# Side-chain replacements in a minibinder for a Ty3 capsid-like protein

The target was a Ty3 transposon capsid-like protein domain-containing protein from Tanacetum cinerariifolium, possibly just one domain of it.

Target sequence: MKQLMTAEFCLVEEIQRMEYELCNLKVREYNIVAYTQRFNELALMCPRMVEPEKVKVDAYIQGLTENIKGEVNSSKPANLNEAMRMAHKLMEKKSQARD

Starting binder, 80 residues: DEEEEEEERQKAAALRILRKFLRKADKQMAAVLRAEAELKKSKSGHSEDSKRQRAINRQQISSLIRAIARLMRLIKRVER

Predicted starting complex, target first:
């Protein structure tokens, strides 16, 4: 059992840590920009969490704040780009109303 | 030596996975750059929807740069 930390096992563990981060990724402090950026980074390394496109869209919506999650989901976005555009538009409106 | 050969096989397997991800990232980058170039040529490039799309494209490019950098670091770590 000497080779418990092989290169292949280290890569798998790194991917699993990124999958865990993706599952727990949430918008913080109305910062939809940071959320979207990190989501796209993690999704690239976690294909099994985000394929097919519908699963990726659902995963993106799940990390949105409750005040826009339902509206984005109800818009039935066809792909991630549509989901991102709707979420950013709505967050901009919520940020402006707070001001 | 059997152990050294197994380690090299596992290293090669990890590198194949990492290079597959790198090729996928490169394809996505090319697609986003094409989309951005098309959007910049549009006469409707001043609309709020177009401005929002360009901001999203820039975020995607930034995310891909960071992902590629991470992949290159992982490849170097495995090769050592």
């Amino acid at each position: 059992m000497k080779q418990l930390m092989t290169a292949e096992f280290c890569l798998v563990e790194e991917i699993q840590r990124m999958e865990y981060e993706l599952c727990n990724l949430k918008v913080r402090e109305y910062n939809i920009v940071a959320y979207t950026q990190r989501f796209n980074e993690l999704a690239l390394m976690c294909p099994r969490m985000v394929e097919p496109e519908k699963v990726k869209v659902d995963a993106y919506i799940q990390g949105l704040t409750e005040n826009i999650k339902g509206e984005v989901n109800s818009s039935k976005p066809a792909n991630l780009n549509e989901a991102m555009r709707m979420a950013h538009k709505l967050m901009e409106k919520k940020s402006q109303a707070r001001d | 030596d059997e152990e050294e050969e197994e380690e090299e096989r596992q290293k090669a397997a990890a590198l194949r996975i990492l290079r597959k991800f790198l090729r996928k990232a490169d394809k996505q980058m090319a697609a986003v750059l094409r989309a951005e170039a098309e959007l910049k040529k549009s006469k409707s490039g001043h609309s709020e929807d177009s401005k929002r799309q360009r901001a999203i494209n820039r975020q995607q490019i930034s995310s891909l740069i960071r992902a590629i950098a991470r992949l290159m670091r992982l490849i170097k770590r495995v090769e050592r």

All structures and outcomes here were computed, and none was measured.

The site was mostly helical. The target's A7, L11, I15, L44, M45 and P47 offered nonpolar surface, largely to binder helix 1. Binder helix 2 ran past the target's polar Q37 and E41 and reached the stretch from N81 to E92.

## Trial 1: Q to L at position 28

Predicted binding worsened sharply with this replacement. In helix 1, Q28 had only grazed the target's L44. Leucine might seem a natural partner for it, but the variant had no reliable pose, leaving the cause uncertain. The running best remained the starting design.

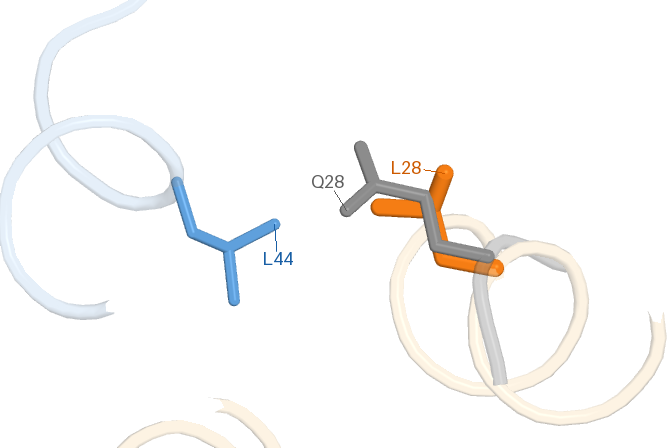
Q to L at position 28 beside the target's L44, with the variant laid onto the earlier pose; close-ups show old side chains in gray, new ones in orange and target residues in blue. The close-ups each come from a single predicted structure, whose polar contacts are dashed; the text counts only contacts that most of the models share.

## Trial 2: S to N at position 63

In simulations, this variant was predicted to bind far less favorably than the running best, and it was dropped. S63, in helix 2, had hydrogen-bonded to the backbone of the target's Q37. With asparagine, the binder could not be placed confidently. So close to the target's backbone, a larger side chain may have lacked room.

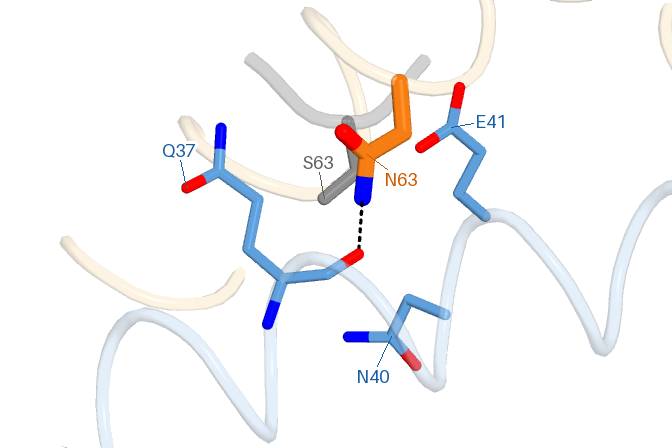
S to N at position 63, with the target's Q37, N40 and E41.

## Trial 3: I to M at position 56

According to the prediction, methionine made the binder much worse at holding the target. I56, in helix 2, had rested against the target's M84 and R85, whereas the variant found no dependable pose. Both side chains are nonpolar, so isoleucine's compact, branched shape probably mattered. Isoleucine stayed.

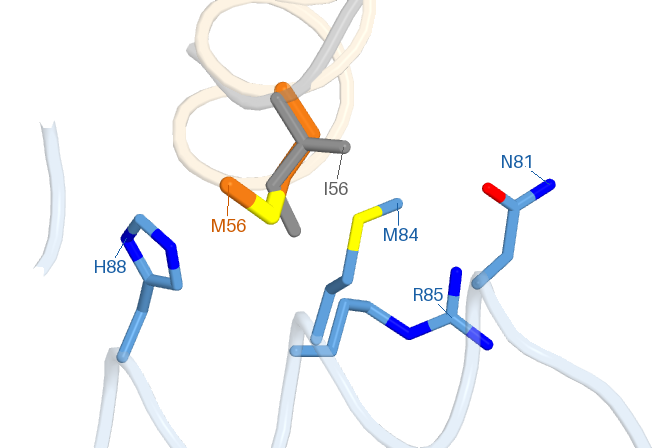
I to M at position 56, with the target's N81, M84, R85 and H88.

## Trial 4: L to A at position 64

Modelled binding improved, and this variant became the running best. L64, in helix 2, had made no consistent target contact, and alanine just brushed the target's L44. Elsewhere, binder Q28, Q53 and S63 gained packing against the target's L44, N81 and E41, respectively, while binder F21 lost its packing on M45. Removing bulk may have let the helices settle closer.

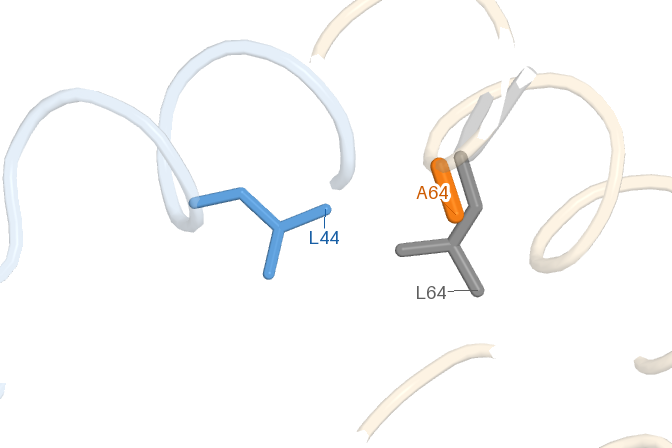
L to A at position 64, with the target's L44.

## Trial 5: A to K at position 67

The variant was computed to bind far less favorably than the running best and was set aside. A67, in helix 2, had lain against the target's L44; with lysine, no trustworthy pose emerged. A long, charged side chain probably could not fit where a methyl group had sat.

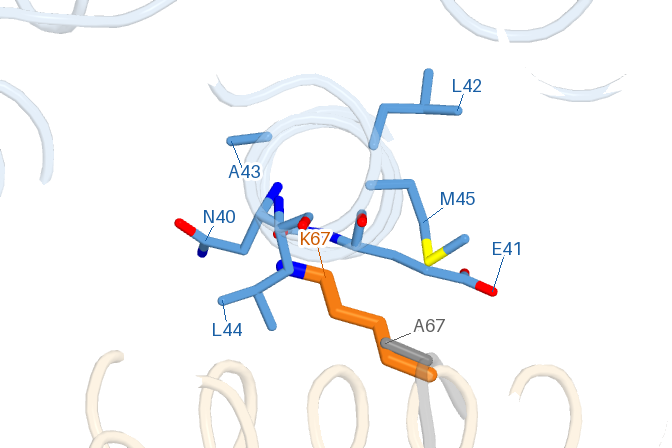
A to K at position 67, laid onto the earlier pose, with target residues N40 through M45.

## Trial 6: L to I at position 18

Isoleucine was predicted to leave the binder about as good at holding the target. Both isomers packed against the target's L11 from helix 1, suggesting that this nonpolar contact tolerated a change in branching. Leucine was retained.

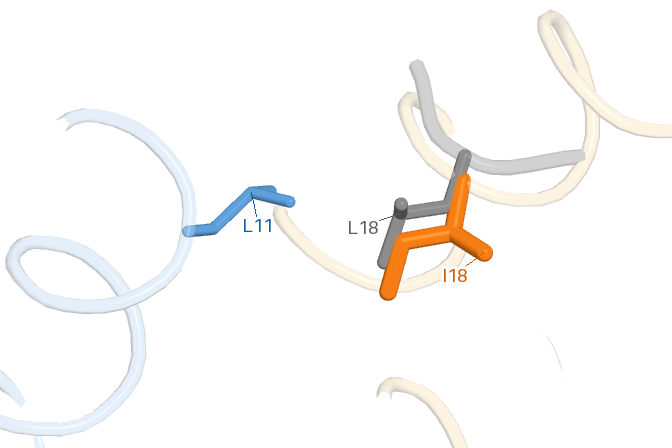
L to I at position 18, with the target's L11.

## Trial 7: Q to A at position 59

Computed binding improved greatly, making this the running best. Q59, in helix 2, had packed against the target's V33 and hydrogen-bonded to its backbone. Alanine lay against the target's Q37 instead.

Binder S62 also gained packing on Q37, and binder F21 recovered the target's M45. On the other side of the balance, binder Q53 lost its packing on N81, and binder R66 approached the target's like-charged R38. A closer fit apparently outweighed these costs and the lost hydrogen bond.

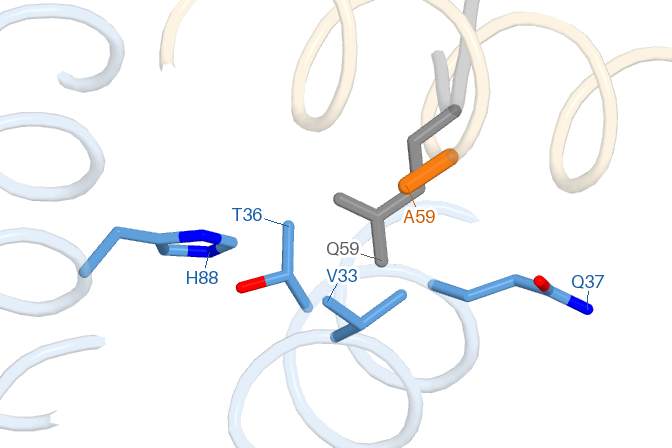
Q to A at position 59, with the target's V33, T36, Q37 and H88.

## Trial 8: Q to S at position 10 and S to G at position 63

The double variant was predicted to bind more favorably and became the running best. In helix 1, Q10 had by now only skimmed the target's T6 and E8. Serine hydrogen-bonded to T6 and to the backbone of A7 and E8. In helix 2, S63 had bonded to the backbone of the target's Q37 and packed against N40 and E41; glycine touched them only lightly.

Binder Q28 and the backbone of binder Q60 gained hydrogen bonds to the target's N40, and binder A59 reached T36. Smaller residues may have allowed a closer approach, but neither replacement was tested alone, so neither could take the credit.

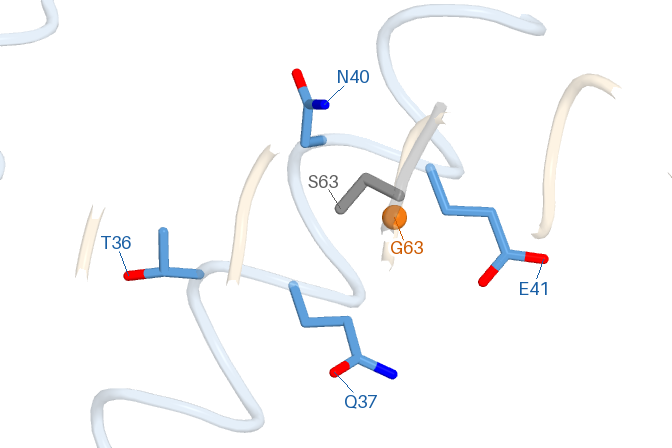
S to G at position 63, with the target's T36, Q37, N40 and E41.

## Trial 9: I to V at position 17 and R to H at position 66

According to the prediction, the pair made little difference to the binder's hold and was not kept. In helix 1, valine preserved isoleucine's packing against the target's L11. In helix 2, histidine still lay against the target's E41, but lost both arginine's salt bridge to it and the unfavorable proximity to R38. Those changes may have offset each other.

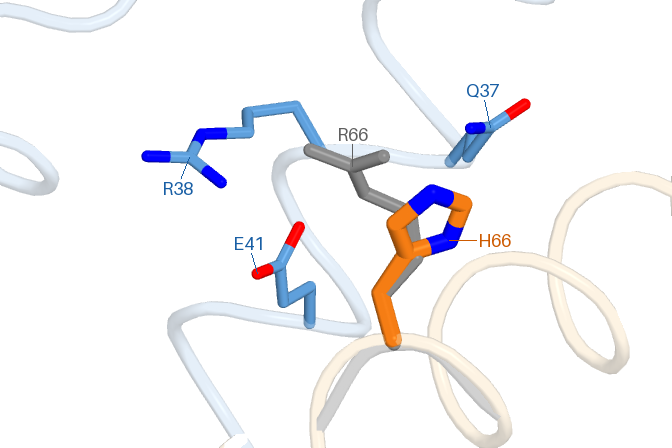
R to H at position 66, with the target's Q37, R38 and E41.

## Trial 10: F to R at position 21

Predicted binding held roughly steady. From helix 1, F21 had covered the target's I15, M45 and P47. Arginine kept the P47 contact and hydrogen-bonded to the backbone of M45, perhaps compensating for the lost packing. Phenylalanine stayed.

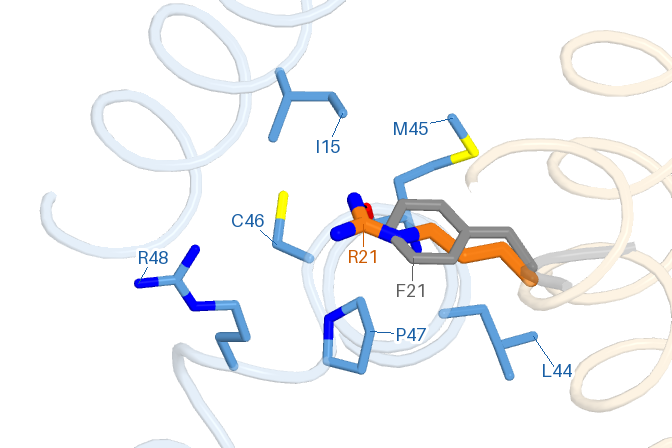
F to R at position 21, with target residues including I15, M45 and P47.

## Trial 11: A to R at position 25 and R to K at position 52

This variant was expected from simulations to bind far less favorably and was discarded. In helix 1, residue 25 packed against the target's L44 both before and after. In helix 2, R52 had lain along the target's R85, H88 and K89 and formed a salt bridge with E92; lysine only grazed K89 and E92. Binder E48 also came near the like-charged E92. Losing arginine's broad contact was a plausible cause, though added bulk at position 25 could have contributed.

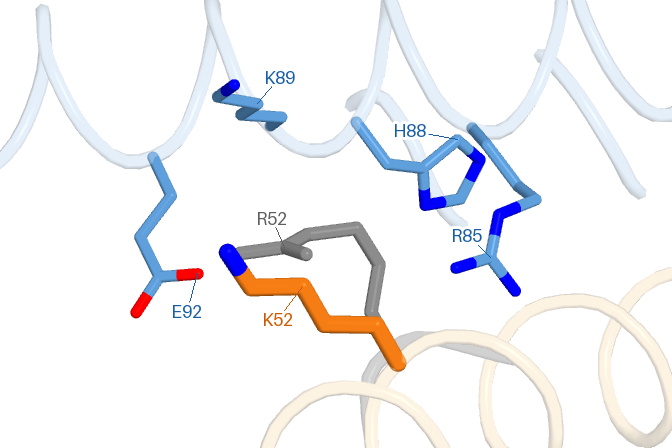
R to K at position 52, with the target's R85, H88, K89 and E92.

## Trial 12: A to R at position 13

The prediction showed the binder no better or worse at holding the target, so alanine remained. Arginine kept this helix 1 position's packing against the target's E8 and added a salt bridge. Exposed charge pairs often gain little, since water already solvates both partners well.

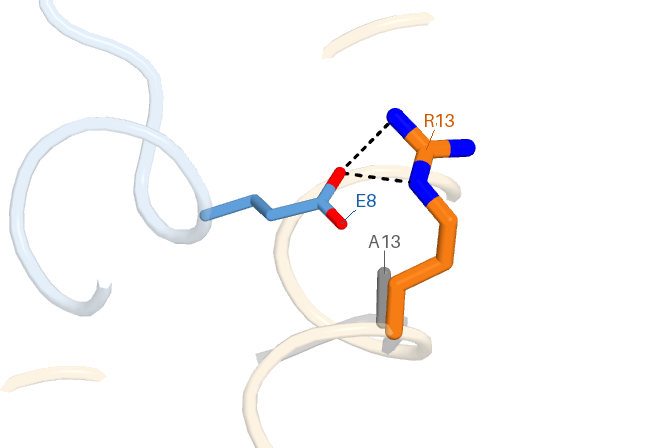
A to R at position 13, with the target's E8.

## Trial 13: I to N at position 56

Modelled binding worsened greatly, and the replacement was dropped. I56 had packed against the target's M84, R85 and H88. Asparagine made no lasting contact, and the binder adopted a different pose. Together with the methionine result, this suggested a need for both nonpolar character and a particular shape.

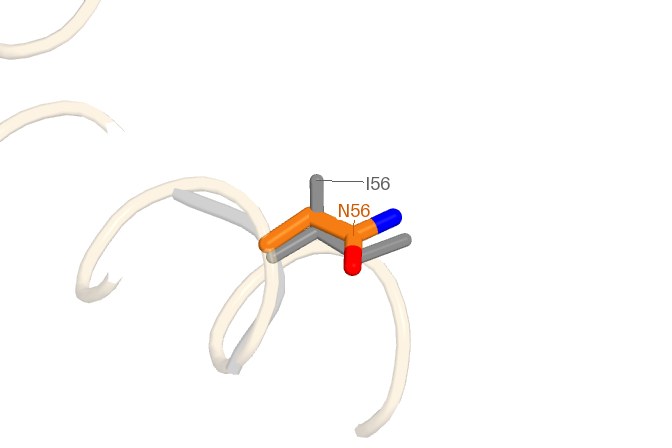
I to N at position 56, with the old binder laid onto the new pose and no target residue close enough to draw.

## Trial 14: L to Q at position 33

In simulations, this variant was predicted to bind about as favorably as the running best, which stayed unchanged. Neither residue at this helix 1 position made steady contact with the target, which probably explained the indifference.

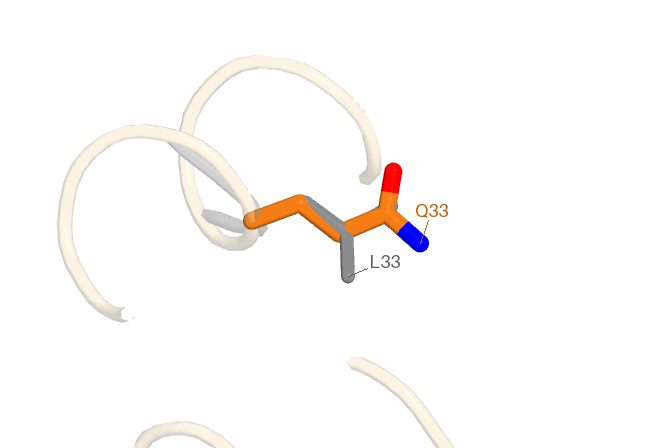
L to Q at position 33, with no target residue close enough to draw.

## Trial 15: A to S at position 55

Serine left the binder's predicted hold much the same and was not adopted. A55, in helix 2, had no regular target contact, and serine merely brushed the target's V33. Binder R66 lost both its salt bridge to the target's E41 and its proximity to R38, with little net effect.

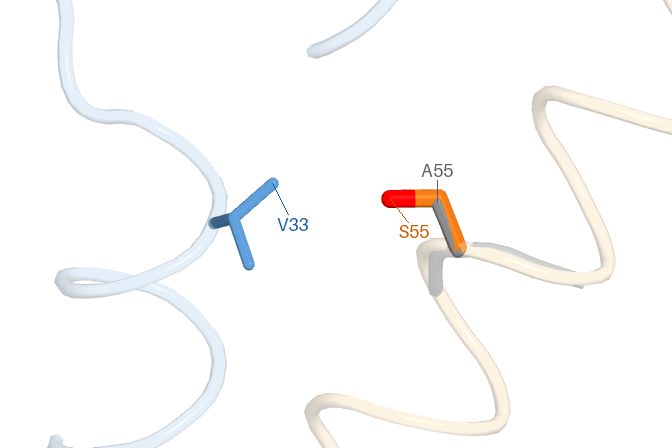
A to S at position 55, with the target's V33.

## Trial 16: S to G at position 62

Computed binding held about level. S62, in helix 2, had packed against and hydrogen-bonded to the target's Q37, which glycine scarcely reached. Binder E48 also moved near the target's E92. The hydrogen bond seemed dispensable, but with no gain, serine stayed.

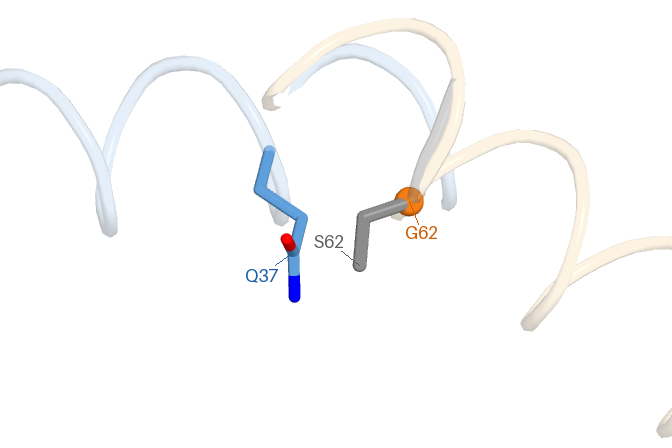
S to G at position 62, with the target's Q37.

## Trial 17: S to L at position 62

The variant was computed to bind about as favorably as the running best and was not kept. Leucine packed against the target's Q37 without serine's hydrogen bond. Position 62 thus appeared to accept both smaller and larger residues.

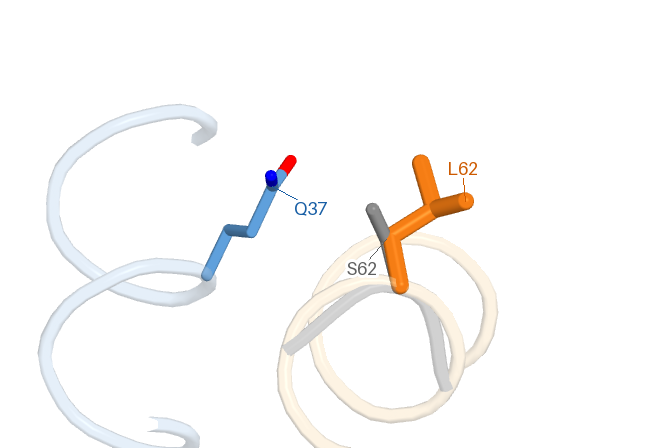
S to L at position 62, with the target's Q37.

## The overall best design

The design from trial 8 was best, with a confidently modelled interface and far better predicted binding than the start. It carried Q to S at position 10, Q to A at position 59, S to G at position 63 and L to A at position 64.

Final sequence: DEEEEEEERSKAAALRILRKFLRKADKQMAAVLRAEAELKKSKSGHSEDSKRQRAINRAQISGAIRAIARLMRLIKRVER

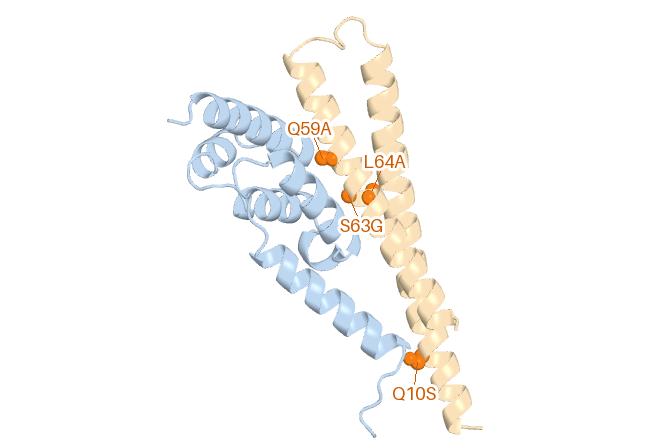
The final complex, with the target in pale blue, the binder in pale orange and side chains that differ from the start as orange spheres.

## What this target wants from a binder

The predictions favored small residues where helix 2 passed the target's T36 to L44: alanine at binder positions 59, 64 and 67, and serine or glycine at 63. They also favored isoleucine at 56, against the target's M84, R85 and H88, and probably arginine at 52, reaching E92. Binder R70 bridged to the target's E14 and E41, but was never varied.

Along helix 1, the favored design had nonpolar residues at 17 and 18 against the target's L11, alanine at 25 against L44, and glutamine at 28 bonding to N40. Serine at 10 bonded around the target's T6, although any benefit was seen only together with glycine at 63. Binder positions 13, 21, 33, 55 and 62 tolerated the alternatives tried.

The predictions argued against added bulk at 63 or 67, leucine at 28, methionine or asparagine at 56, and arginine at 25 combined with lysine at 52. Overall, they favored a close fit over simply adding a salt bridge or keeping every hydrogen bond.